Researcher: How does a binder cover a surface where aromatic rings, which favor burial, lie among charges that need water or a partner? That is the problem at this site on ribonucleoside-diphosphate reductase from Hyphomicrobiales.

The target, possibly one domain of the enzyme: MTRKPPPYKRRCFAFNFTHEGHLYRASASRYPDGRLAEIFLDVGKFNSPLQQNAETAAVLVSLLLQHGVDADTILHSVRGPIATALEMAVAP

The starting 86-residue minibinder: GDEDEAALPGLRQVDARRPSPHYIRAAFEDPEHGLHVVGFAFFDDAGRLDMDDVSVDQERASPAIVDAARRIAQRGLDEAIERLMQ

Predicted complex (target, then binder):
Amino acid sequence: MTRKPPPYKRRCFAFNFTHEGHLYRASASRYPDGRLAEIFLDVGKFNSPLQQNAETAAVLVSLLLQHGVDADTILHSVRGPIATALEMAVAP
Amino acid sequence: GDEDEAALPGLRQVDARRPSPHYIRAAFEDPEHGLHVVGFAFFDDAGRLDMDDVSVDQERASPAIVDAARRIAQRGLDEAIERLMQ
């Protein structure tokens, strides 16, 4: 399955949520057909496991989305703040 | 401003990245005060600022020092945005 990178100009939006006492900020973008293409996650920490884990999880989820994995499939496989972010990103 | 520079002359940007067209992140530190500061910005598909924030990662600094660090880092984030969004 060949990776489909997100388009340079794409629909995106930002949102936030609290997870275990930490404020996470997220941004999600979609392909023109409406499928989720990319997600970013930031907890505002410098050189911290929370930030490193959030960045890594967001990169891996984005790569899966760009390789055609359904967002619902990913959501059922992941836990933690990336799962909350993905759940919010797929909601209408 | 001048008050910020007098309070934290050693606070400096140590990283600035644009991981995607819609996301900028900058980091700042002051070793003398043990401060680490992170700024980030998310942009919408029209390239306009959608959300930004500056977080100071230090519990022990006085409120005045934290406020100065936040203001300096916000200016640094704004400058990084201007530079990286060119």

Modeller: Every structure and outcome here is computed, not measured. Each round alters the template, meaning the best design so far.

Researcher: Take His36Tyr with Phe40Tyr, in binder strand 3. The histidine grazes target Phe46, and the phenylalanine rests against target Arg25 and Asp42. How would you classify the pair?

Modeller: Affinity-reducing, by prediction. No reliable pose emerges, and neither swap can be blamed alone.

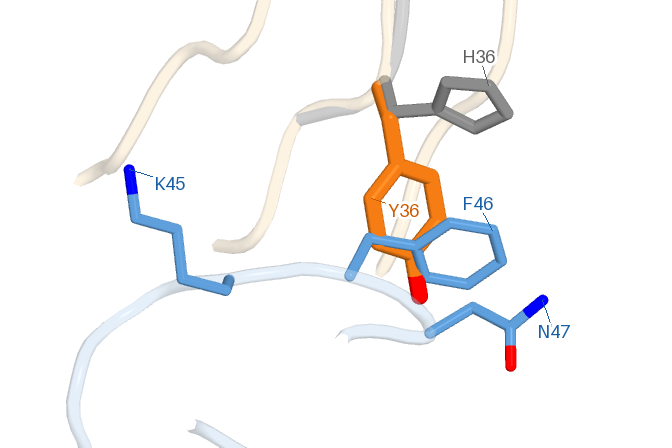
His36Tyr overlaid on the earlier pose near target Lys45, Phe46 and Asn47, with the old side chain gray, the new orange and target residues blue. In every panel, a dashed line is a polar contact in that particular model; the text follows the consensus of the predictions, so the two can differ.

Researcher: Binder Val37, in the same strand, has no steady target contact. Would Val37Ala hold on more firmly?

Modeller: No, less firmly in the prediction, with an uncertain pose. Contacts don't explain this; perhaps alanine supports the strand less well.

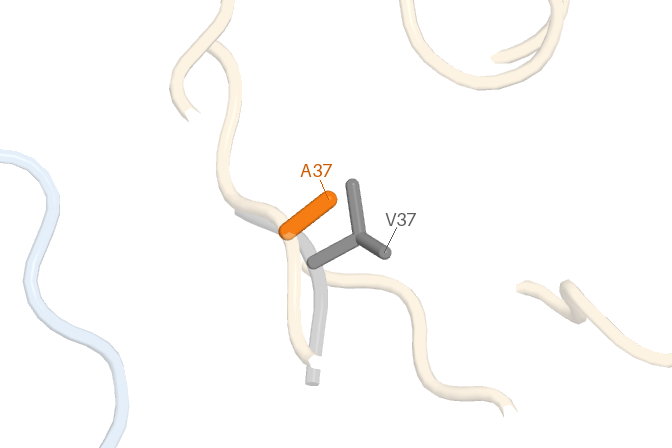
Val37Ala, with no target residue close enough to draw.

Researcher: Its neighbor Val38 lies against target Gly44 and Lys45. Would Val38Lys be preferred over the template?

Modeller: No, the template is predicted to bind better. The variant finds no dependable placement, possibly because a long, positive side chain fits poorly beside the target's lysine.

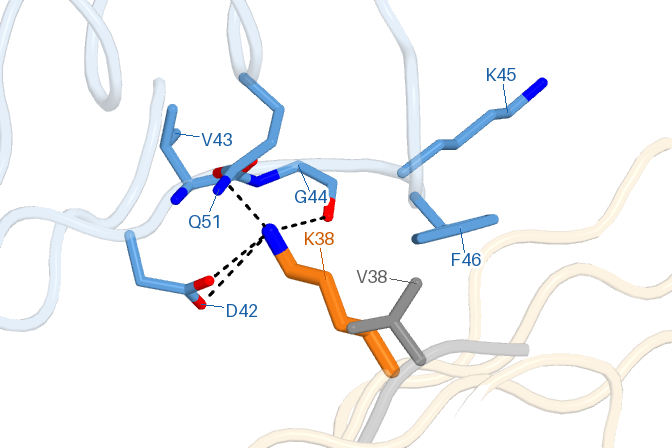
Val38Lys with target Asp42, Gly44, Lys45 and Phe46.

Researcher: Ala46Asp, in a binder loop, comes with Asp50Leu, in strand 4. Neither original residue steadily touches the target. Enhancing, reducing or neutral?

Modeller: Strongly enhancing for predicted affinity, and both enter the template. The new aspartate forms a salt bridge with target Lys9, and the leucine meets target Cys12. Elsewhere, binder His22 reaches target Phe40, binder Asp44 touches target Cys12, and binder Asp45 hydrogen-bonds to the backbone of target Arg10. A broader interface probably helps, though the swaps' contributions can't be separated.

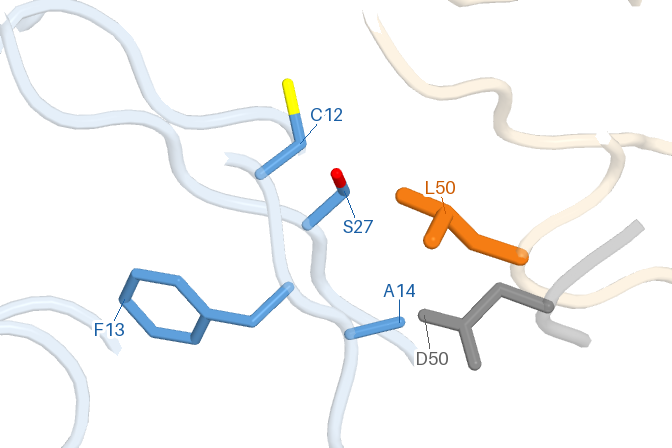
Asp50Leu with target Cys12, Phe13, Ala14 and Ser27.

Researcher: Binder loop residue Asp57 brushes target Lys45. Would Asp57Gly tighten the hold?

Modeller: No, the modelled hold loosens. Glycine keeps no steady contact, and may forfeit a weak attraction to that lysine.

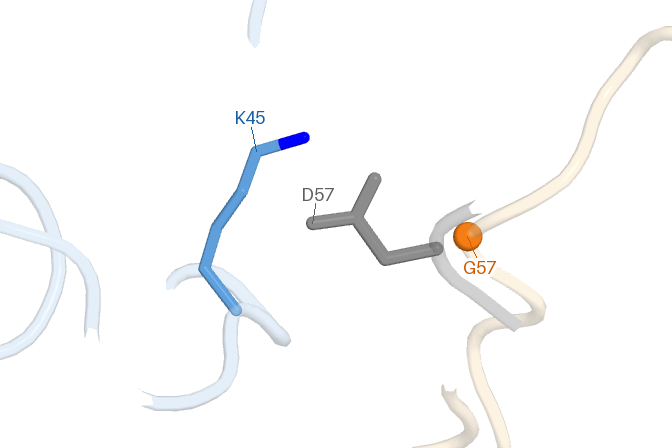
Asp57Gly with target Lys45.

Researcher: Binder Phe42, in strand 3, covers target Arg25, Ala26, Ser27 and Phe40. Is Phe42Ser preferable?

Modeller: No, the template is expected to bind far better. The pose becomes unreliable; serine is presumably too small and polar to cover that patch.

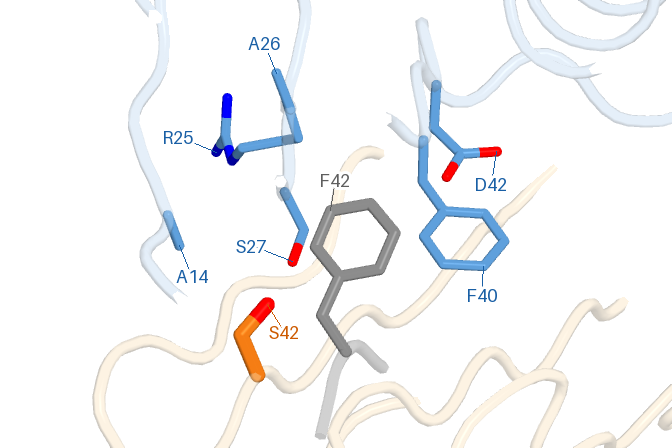
Phe42Ser with target Arg25, Ala26, Ser27 and Phe40.

Researcher: Phe42Leu replaces that same ring, together with Arg25Asp in strand 2. Binder Arg25 forms salt bridges with target Asp42 and Glu55, and hydrogen-bonds to target Gln51 and the Lys45 backbone. How does this round classify?

Modeller: As sharply reducing predicted affinity, with no trustworthy pose. An acid facing two acids probably repels them, but the lost ring may matter too.

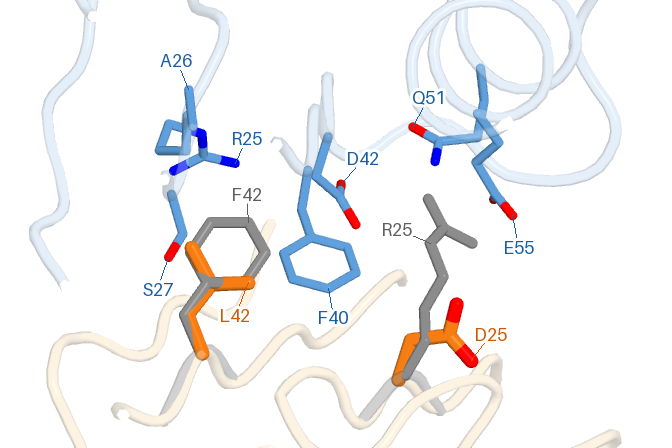
Arg25Asp and Phe42Leu overlaid on the earlier pose near target Ser27, Phe40, Asp42, Gln51 and Glu55.

Researcher: Binder Val14, in strand 1, leans on target Phe46. Would Val14Ile grip more firmly?

Modeller: Yes, more firmly as modelled, so it joins the template. Isoleucine meets the same ring, and its extra carbon plausibly fills the space better.

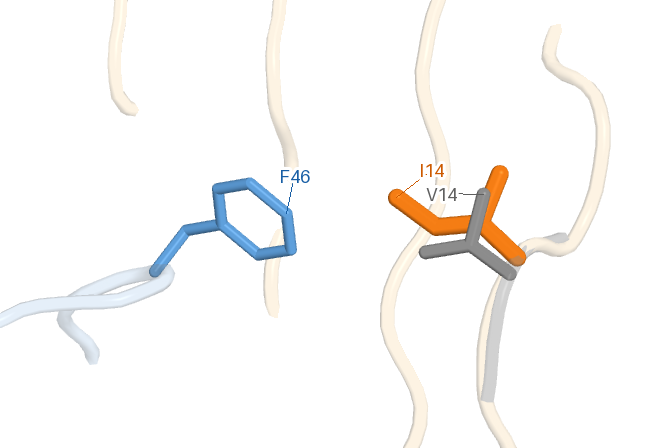
Val14Ile with target Phe46.

Researcher: Binder His36 now rests on target Phe46 too. Would His36Gln be favored?

Modeller: No, the template has the better computed binding. Glutamine only skims the ring. Although binder Asp15 gains contact with target Phe46, and binder Val38 and Asp57 engage target Lys45, the latter through a salt bridge, these apparently don't compensate for the histidine's packing.

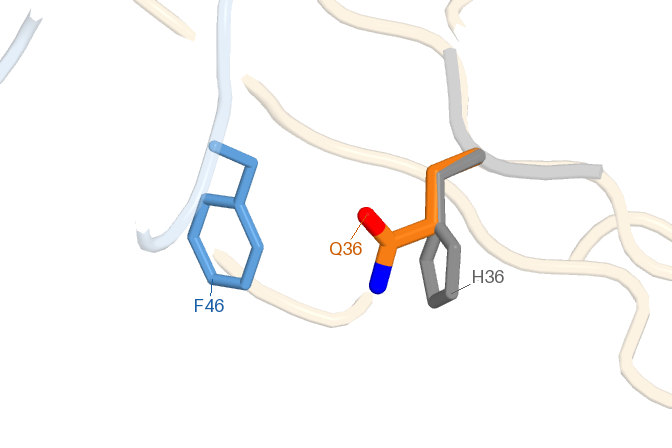
His36Gln with target Phe46.

Researcher: Binder Met51, in strand 4, nestles against target Ala14, Phe15 and Arg25. Where does Met51Val fall?

Modeller: It greatly reduces predicted affinity. The placement is uncertain; short, branched valine probably cannot match methionine's reach.

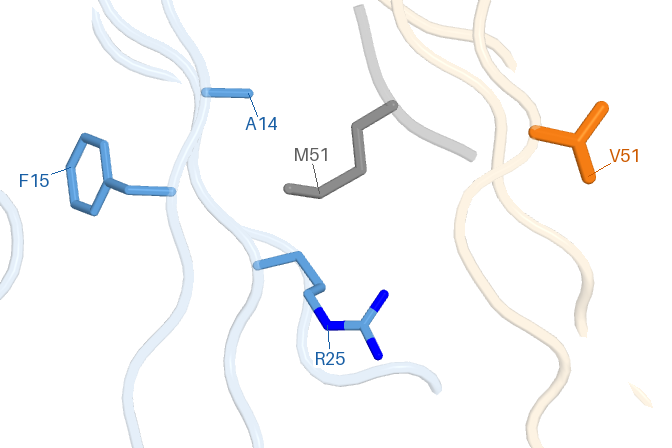
Met51Val overlaid on the earlier pose near target Ala14, Phe15 and Arg25.

Researcher: Binder Asp57 now lightly touches target Lys45 and Phe46. Would Asp57Arg hold more firmly?

Modeller: No, far less firmly by prediction, and without a settled pose. Glycine removes the negative charge while arginine reverses it, so both outcomes suggest that an acid suits the nearby target lysine.

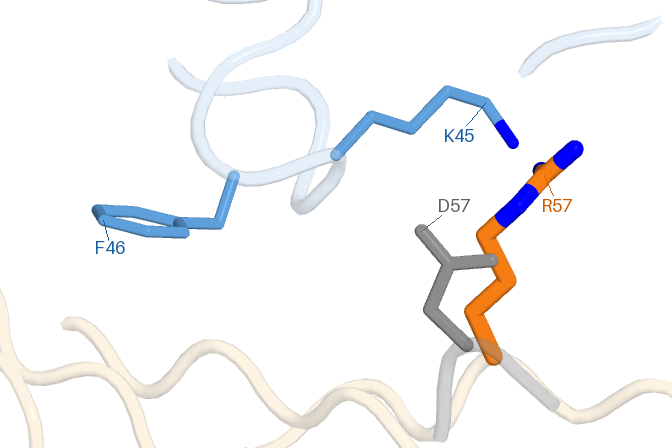
Asp57Arg with target Lys45 and Phe46.

Researcher: Binder Tyr23, in strand 2, lies on target Phe40 and hydrogen-bonds to target Asp42 and Gln51. Would Tyr23Glu be preferred?

Modeller: No, predicted binding heavily favors the template. No convincing pose appears. The swap removes an aromatic surface and probably brings negative charge near the target's aspartate.

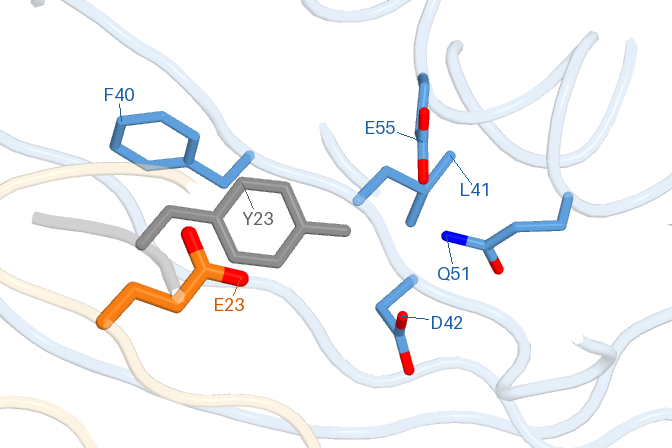
Tyr23Glu with target Phe40, Asp42, Gln51 and Glu55.

Researcher: Binder His22, in the adjoining loop, also contacts target Phe40. How would you classify His22Gly?

Modeller: Affinity-enhancing in the prediction, and it is carried forward. Glycine hardly touches the ring, so contacts don't explain the gain. The loop may settle more easily.

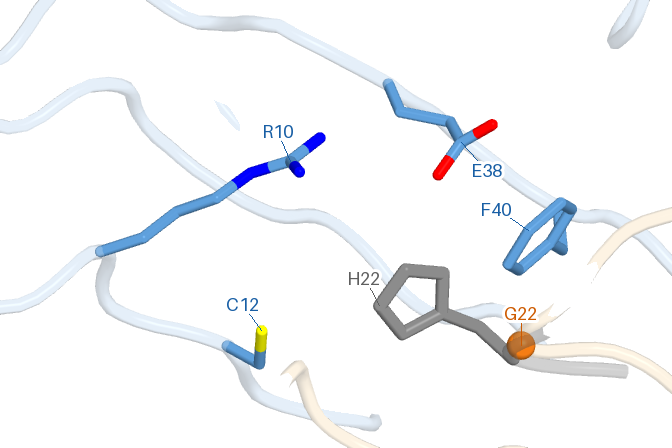
His22Gly with target Arg10, Cys12, Glu38 and Phe40.

Researcher: Binder Asp15, in strand 1, makes no lasting target contact. Would Asp15Glu strengthen the grip?

Modeller: No, the expected grip is much weaker. Glutamate reaches target Phe46 but also approaches target Glu55, and repulsion likely outweighs the added packing.

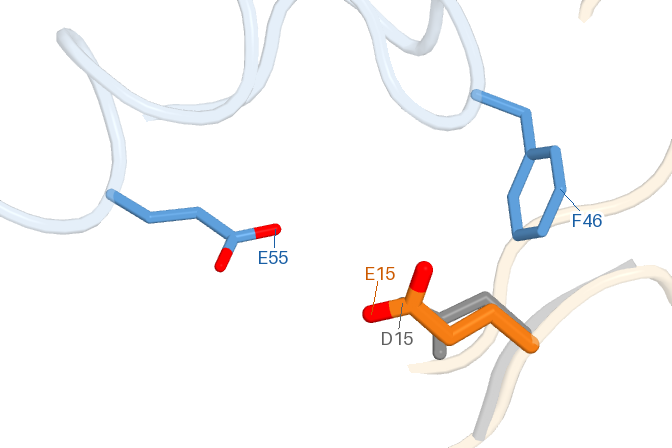
Asp15Glu near target Phe46 and Glu55, with the old binder overlaid on the new pose.

Researcher: Ile14Val restores the valine beside target Phe46, while Met51Glu replaces the methionine against target Ala14, Phe15 and Arg25. Is that combination preferable?

Modeller: No, the template is modelled to bind far better, and the variant lacks a reliable pose. It undoes an earlier gain and may bury a charge, but each swap's share is unknown.

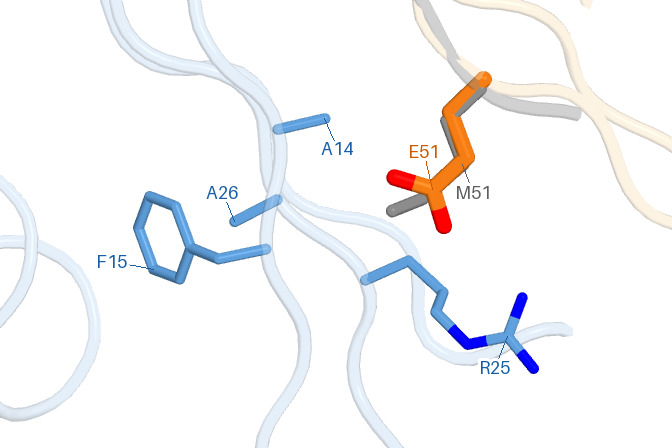
Met51Glu overlaid on the earlier pose near target Ala14, Phe15, Arg25 and Ala26.

Researcher: Binder Ser55, in strand 4, sits against target Gly44. Is Ser55Thr enhancing, reducing or neutral?

Modeller: About neutral for computed affinity, so serine stays. Threonine just brushes target Arg25 and Gly44, and its methyl group seems to add little.

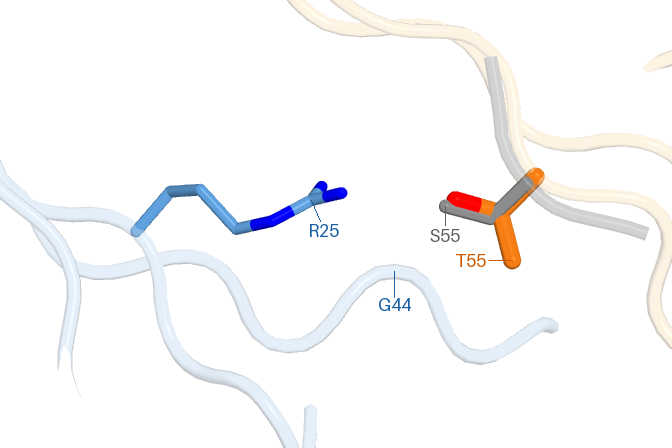
Ser55Thr with target Arg25 and Gly44.

Researcher: With His36Lys replacing the histidine against target Phe46, would the binder hold more firmly?

Modeller: No, less firmly, the prediction says. Lysine makes no steady contact, although binder Asp15 gains target Phe46 and binder Val38 gains target Lys45. As with glutamine, losing contact between the two rings is the likely cost.

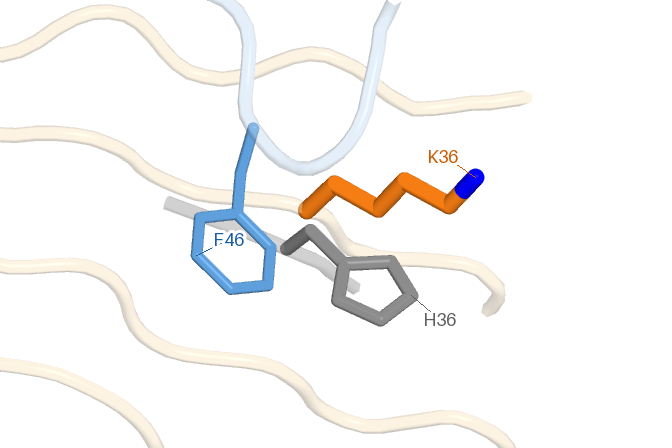
His36Lys with target Phe46.

Researcher: Which design comes out best overall?

Modeller: The one carrying Val14Ile, His22Gly, Ala46Asp and Asp50Leu. It is predicted to bind far better than the start, with a confidently modelled interface.

Its sequence: GDEDEAALPGLRQIDARRPSPGYIRAAFEDPEHGLHVVGFAFFDDDGRLLMDDVSVDQERASPAIVDAARRIAQRGLDEAIERLMQ

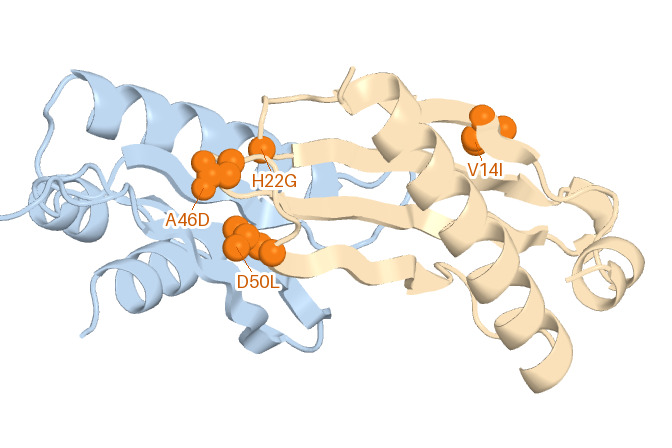
The final complex, with the target pale blue, the binder pale orange and side chains that differ from the start as orange spheres.

Researcher: So what does this target want from a binder?

Modeller: The predictions favor large, mostly nonpolar side chains over the target's strands: binder Tyr23 and Phe42 against target Phe40, and binder Met51 reaching target Ala14 and Phe15. Binder Leu50 extends that cover to target Cys12, though its benefit is seen only together with binder Asp46, whose salt bridge is absent from the final model. Around target Phe46, they favor binder Ile14, His36 and Val38, and in the loop beside target Phe40, binder Gly22.

They also favor complementary charges: binder Arg25 facing target Asp42 and Glu55, binder Arg17 facing that same glutamate, and binder Asp45, Asp53 and Asp57 near target Arg10, Arg25 and Lys45 respectively, although several of these are never varied. They disfavor shrinking binder Phe42 or Met51, putting positive side chains beside target Lys45, and bringing acids toward target Asp42 or Glu55.